# Editing a minibinder against universal stress protein UspA

The target is universal stress protein UspA from Pseudomonadota.

Target sequence: MYRILIAVDGSTGAEHAVQHAVRLSGECPALELHVINVQEPITAWEVRRSLRDEEIQAMQMSHGGDALRSARTRLEAAGLRYVPEVLVGPVAETILEYARKQACDQVVMGTRGLGAIHGLLVGSVAMKVLHLSEMPVTLVK

Starting binder sequence: MSKLKNINLTGVEAIVIFPPRETEDGWILKVIPADDPDNPVEVEVDKDEGYLLEVILEFFEALQ

Computed backbone of the complex, before any changes:
Amino acid sequence: MYRILIAVDGSTGAEHAVQHAVRLSGECPALELHVINVQEPITAWEVRRSLRDEEIQAMQMSHGGDALRSARTRLEAAGLRYVPEVLVGPVAETILEYARKQACDQVVMGTRGLGAIHGLLVGSVAMKVLHLSEMPVTLVK
Amino acid sequence: MSKLKNINLTGVEAIVIFPPRETEDGWILKVIPADDPDNPVEVEVDKDEGYLLEVILEFFEALQ
Repeated sequence: MYRILIAVDGSTGAEHAVQHAVRLSGECPALELHVINVQEPITAWEVRRSLRDEEIQAMQMSHGGDALRSARTRLEAAGLRYVPEVLVGPVAETILEYARKQACDQVVMGTRGLGAIHGLLVGSVAMKVLHLSEMPVTLVK
Repeated sequence: MSKLKNINLTGVEAIVIFPPRETEDGWILKVIPADDPDNPVEVEVDKDEGYLLEVILEFFEALQ
């Protein structure tokens, strides 16, 4: 069983990363797919003083679900099974902790996320994952 | 100083980047174009690791 973690954030780059994993599934019959979104902790003073913990959690689950929606649609259309998850924590570290705990063999992600700036080739999350990862990372344009 | 500038990756849409392999003088970074796996690129990186970011950017700049 070859396990791939796809990290998504709802961006076009994440959609390309999912398409890459779909192509791999046609070449590897024993593929287990994990699709995750990591929500950053809400630390803004103005927000935390205005919202209850339950409201913050609901927002994170809602935003995480939205970020996963395109990936889930594409994987289901391809007839692929996958494990979806929304996690909360520092993004790159949480991606890699999940990959380690689930014994993933590879991380797949887009080179740029939602906050991508014109002219910036590799996003800050992707860069941090590359610096911290102990497993192969596939970057998709 | 980057040896990666001499490598042509025109049209490459995805790359696989392996964890650096430690050597006596630094690290070896291995990168594989996903659509051409028979052509891996290995780049020697000095111990200060200042070139990892540059290596990644040069793979994806393609256009210099």

All structures and binding outcomes described here are computed predictions, not measurements.

## A14F + I56L

In the starting binder, strand residue A14 rests on target V140, and helix residue I56 on target M127 and L130. The mutant ranks lower, so the start remains the working design. F14 adds target H20 and T138 and L56 keeps its partners, but binder F60 loses target L121. Touching more of the target need not improve the fit.

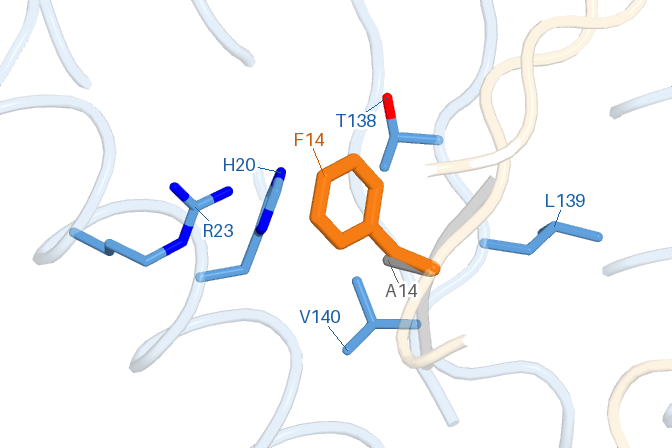
A14F beside target H20, T138 and V140, with the old side chain gray, the new one orange and target residues blue. In every panel, a dashed line is a polar contact in that particular model; a bond that most other predictions lack is treated as absent in the text.

## I17Q + L57S

Strand residue I17 lies against target L130 and L139 and pairs its backbone with target V137; helix residue L57 has no steady contact. The predicted effect is strongly negative. No reliable binding arrangement emerges, possibly because a polar amide suits the leucine patch poorly.

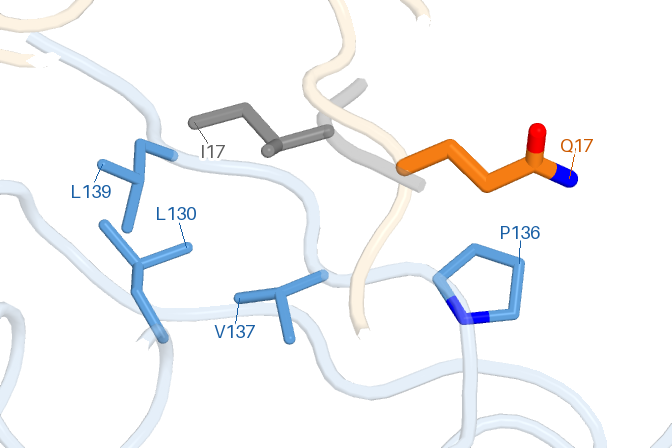
I17Q overlaid on the earlier pose, near target L130, V137 and L139.

## L52D + F60W

On the helix, L52 has no lasting partner, while F60 touches target T111, L121, V122 and L139. The mutant ranks about level and is not adopted. W60 trades target L121 and V122 for K141, and binder L53 and E54 gain contacts, so gains and losses may cancel.

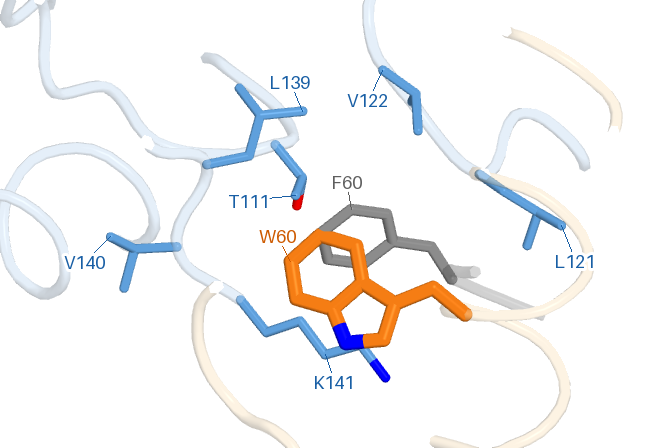
F60W among target T111, L121, V122, L139 and K141.

## F60V + L63F

These edits shrink F60, which spans target T111, L121, V122 and L139, and enlarge L63, unengaged one helical turn along. The mutant comes out ahead in the prediction and becomes the working design. V60 retains target V122, while F63 takes over target T111 and L139 and meets K141 through packing and a backbone hydrogen bond. The ring may be better placed at 63, though neither edit is tested alone.

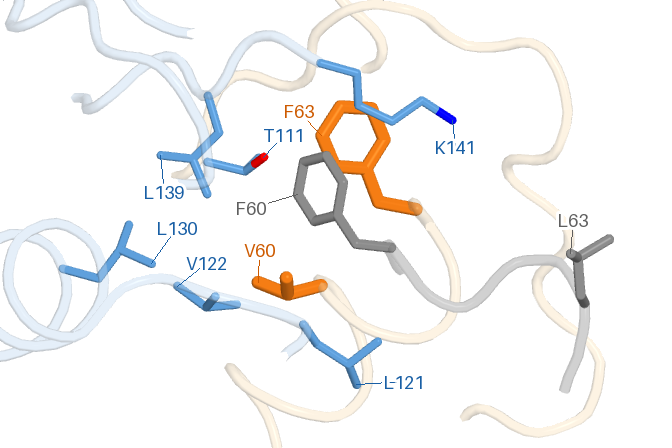
F60V + L63F with target T111, V122, L139 and K141.

## V55T + L57K

Helix residue V55 makes no regular target contact, and L57 leans on target M127. The predicted effect is positive, and both edits are kept. T55 stays unengaged, K57 still meets target M127, and binder V60 gains target L139. Lysine's hydrocarbon stem can plausibly replace leucine while its charged tip faces water.

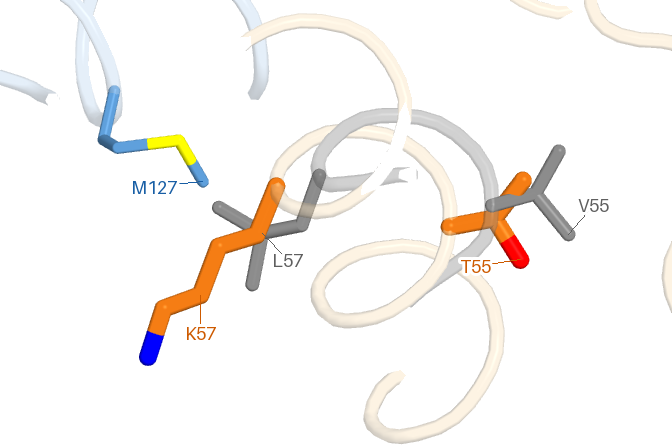
V55T + L57K shown with target M127.

## L9V + V16D

Loop residue L9 lacks a steady partner; strand residue V16 sits against target T138. The mutant ranks lower and is dropped. V9 grazes target K141, and D16 hydrogen-bonds to target T138. That bond may not repay the cost of partly burying a charge and losing a strand-favoring valine.

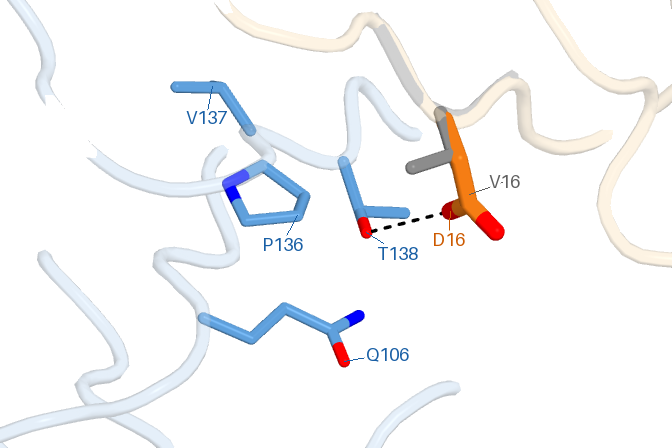
V16D near target P136, V137 and T138.

## F18A + V60I

F18, in the loop after the strand, covers target P136, and V60 touches target V122 and L139. This pair falls far behind in the prediction and yields no dependable pose. Losing the ring against proline or crowding the helix could each contribute.

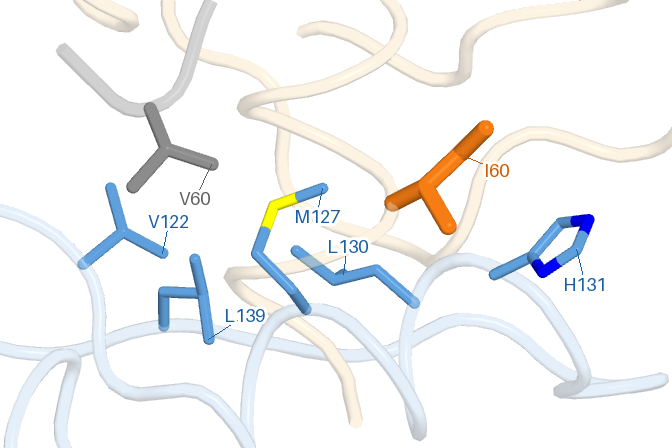
V60I overlaid on the earlier pose, near target V122, L130 and L139.

## I15R + I56F

Strand residue I15 pairs its backbone with target L139, while I56 contacts target M127 and L130. The edits are expected to hurt greatly, and the binder cannot be placed with confidence. Arginine might unsettle the strand, or phenylalanine overfill the space at 56.

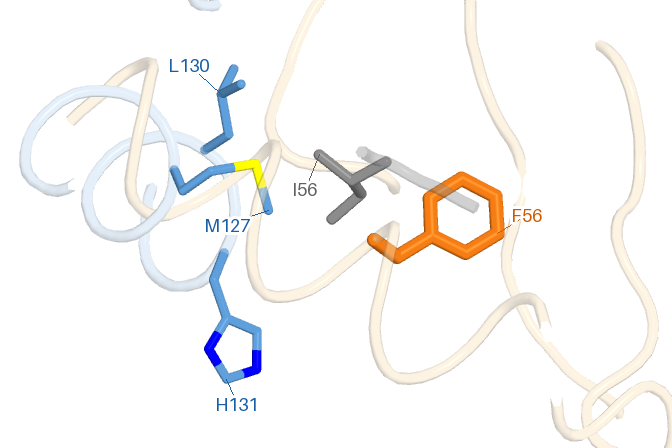
I56F overlaid on the earlier pose, beside target M127, L130 and H131.

## E13L + F63W

Loop residue E13 shares a backbone hydrogen bond with target K141, and F63 nestles among target T111, L139 and K141. The mutant ranks lower. W63 adds target V140, but L13 only brushes that residue, and binder positions 12 and 13 lose their bonds to target K141. The larger ring may displace the loop.

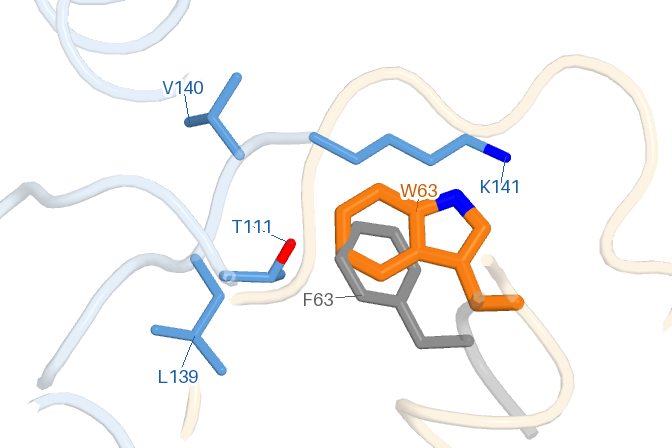
F63W against target T111, L139, V140 and K141.

## T10S + V12A

In the loop before the strand, T10 has no stable contact and V12 makes a backbone hydrogen bond to target K141. The mutant ranks higher and becomes the working design. A12 keeps that bond and S10 adds another, although binder E61 loses target L121. Smaller side chains probably let the loop settle around the target's last residue.

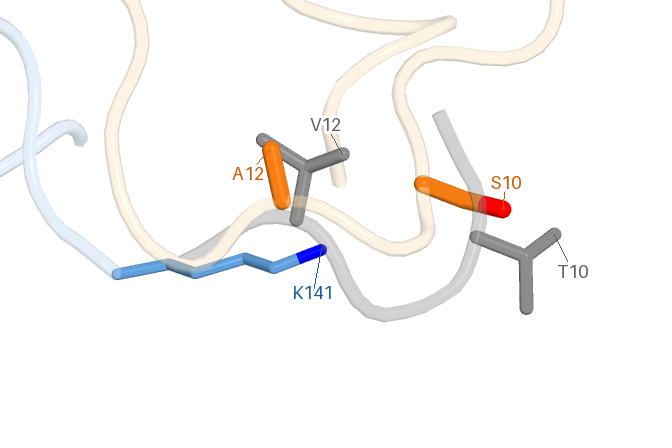
T10S + V12A beside target K141.

## F18V + Q64H

F18 rests on target P136, and the binder's terminal Q64 both touches and hydrogen-bonds to target T111 and L121. The predicted effect is strongly negative. V18 still reaches target P136, but H64 holds no steady contact and binder S10 loses target K141. A rigid imidazole may be unable to reproduce glutamine's bonds.

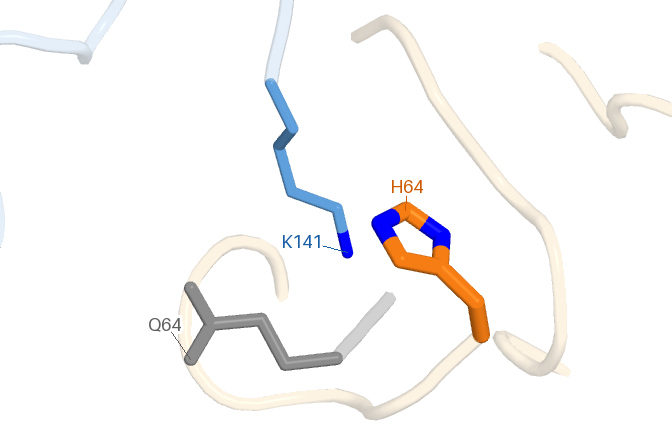
Q64H near target K141, with the old binder overlaid on the new pose.

## F18W + F63S

F18 covers target P136, while F63 now contacts target T111, L139, V140 and K141. The mutant comes out behind in the prediction. W18 keeps the proline contact, but S63 offers only a hydrogen bond to target K141, probably leaving the ring's hydrophobic site unfilled.

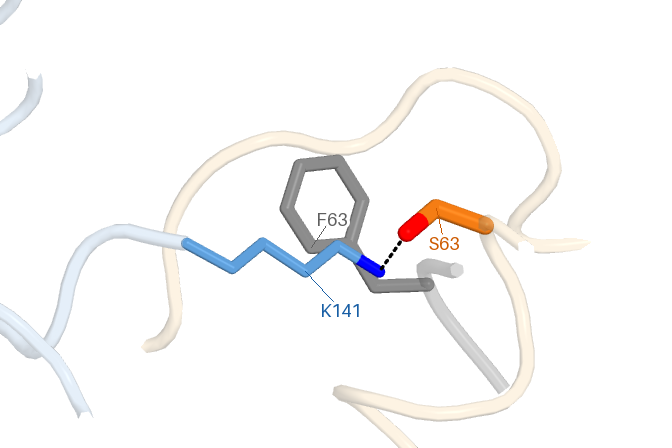
F63S near target K141, with the old binder overlaid on the new pose.

## A14T + L53M

A14 meets target V140, and helix residue L53 meets target H131. This mutant ranks far lower. M53 keeps its partner, but T14 switches to target H20, and binder F63 also loses target V140. Branching at 14 may hinder a close approach, although these modest changes hardly explain so large a drop.

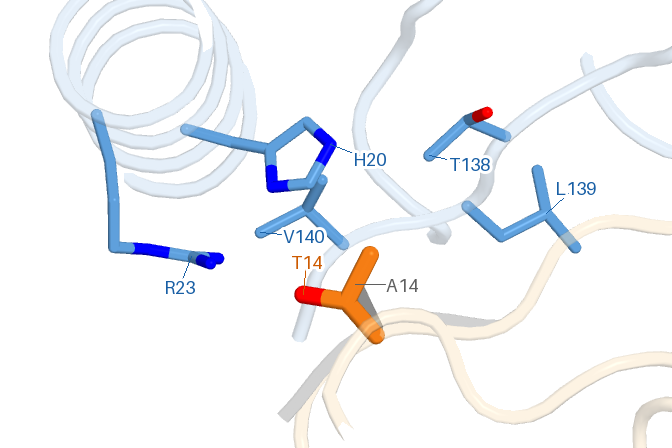
A14T near target H20, T138 and V140.

## A12K + L53Q

A12 bonds through its backbone to target K141, and L53 lies against target H131. The edits are expected to hurt substantially. K12 preserves its bond, but the binder shifts, Q53 disengages, and binder E49 and Q64 lose hydrogen bonds to target H131 and T111, respectively. Leucine's particular shape may help seat the helix.

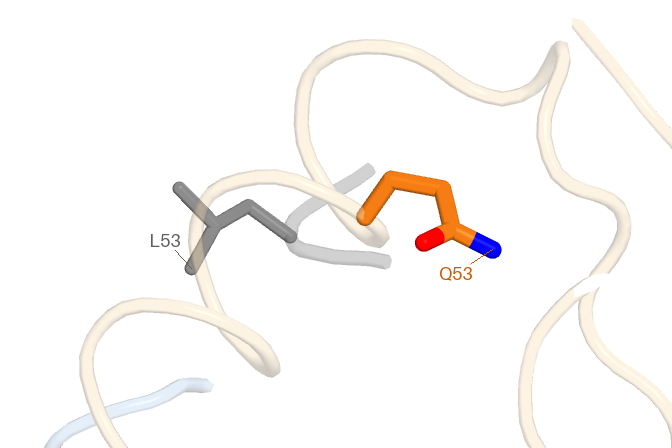
L53Q with the old binder overlaid on the new pose and no target residue close enough to draw.

## E13L + I56L

E13 pairs its backbone with target K141, and I56 sits on target M127 and L130. The mutant comes out far behind in the prediction. L13 keeps the bond, but the pose changes: L56 moves to target V122 and L139, while binder L53 and K57 lose their contacts. Both edits have appeared in lower-ranking pairs, so either could be responsible.

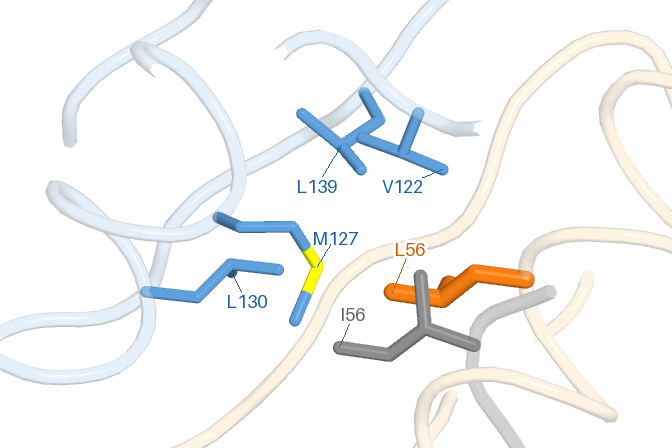
I56L among target V122, M127, L130 and L139, with the old binder overlaid on the new pose.

## I17W + F18V

I17 fits against target L130 and L139, and F18 against target P136. The predicted effect is negative. W17 maintains the strand pairing and hydrogen-bonds to the backbone of target L130, but loses target L139, as does binder V60. V18 disengages and binder V16 leaves target T138, suggesting that tryptophan's bulk disturbs its neighbors.

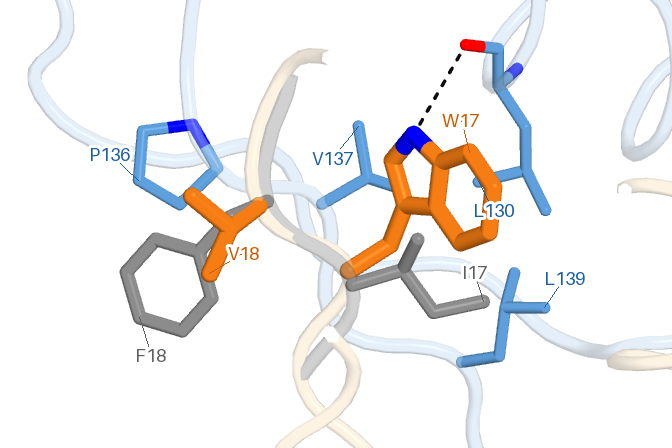
I17W + F18V with target L130, P136, V137 and L139.

## A14L + I15Q

A14 touches target V140, next to the backbone pairing of I15 with target L139. The mutant ranks much lower, with no trustworthy placement. Extra bulk at 14 or a weaker strand former at 15 could disrupt the pairing.

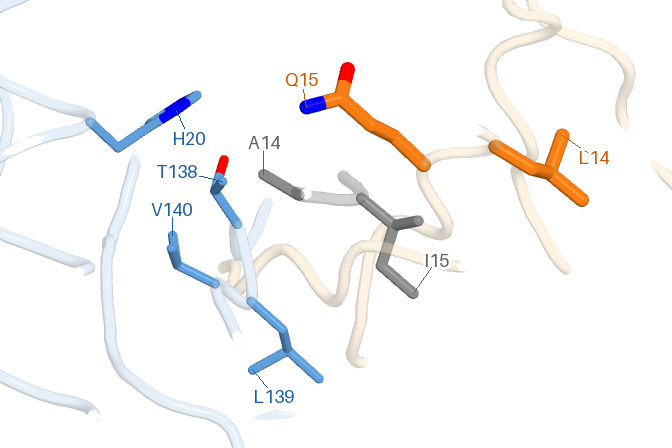
A14L + I15Q overlaid on the earlier pose, near target H20, L139 and V140.

## V60L + F63L

V60 contacts target V122 and L139, and F63 spans target T111 and L139 through K141. The predicted effect is large and negative. L60 moves to target T111 and L121, and L63 retains only target K141. Neither now covers target L139, which suggests that shape matters here as well as hydrophobicity.

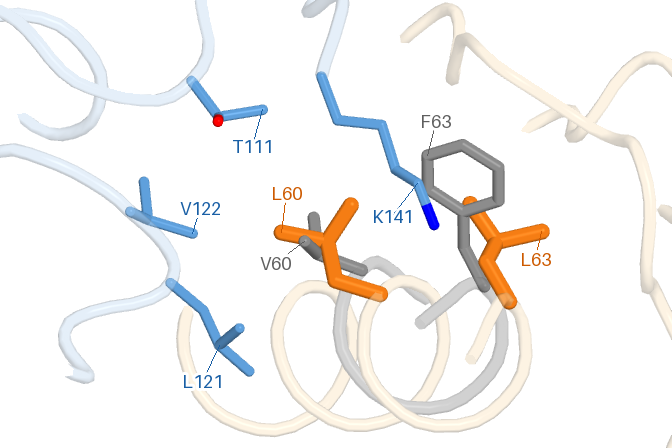
V60L + F63L near target T111, L121, V122 and K141, with the old binder overlaid on the new pose.

## T10S + V12A + V55T + L57K + F60V + L63F

The best design carries these six edits. It ranks far higher than the start, and its interface is predicted with confidence.

Final binder sequence: MSKLKNINLSGAEAIVIFPPRETEDGWILKVIPADDPDNPVEVEVDKDEGYLLETIKEFVEAFQ

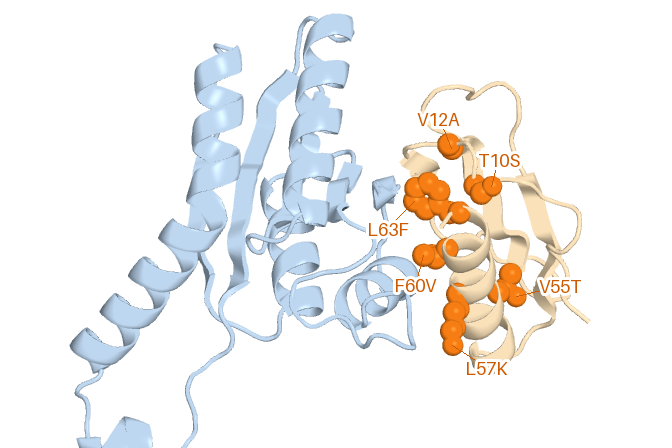
The final complex, with the target pale blue, the binder pale orange and side chains that differ from the start as orange spheres.

Because edits come in pairs, preferences at single positions remain inferences. The predictions favor backbone pairing of binder E13, I15 and I17 with target K141, L139 and V137. Around it they favor small residues at 10, 12 and 14, branched hydrophobic residues at 15 to 17, and F18 and P19 against target P136.

On the binder helix, they favor L53 against target H131, I56 against target M127 and L130, and a long side chain such as K57 beside target M127. A compact V60 with an aromatic F63 covers target V122, L139 and T111, and binder Q64 finishes the interface with hydrogen bonds.

The predictions disfavor pairs that enlarge position 14, put polar residues at 15 to 17, or replace F18, L53, I56, F63 or Q64. Even conservative hydrophobic swaps can rank lower, and a new hydrogen bond does not reliably make up for lost packing.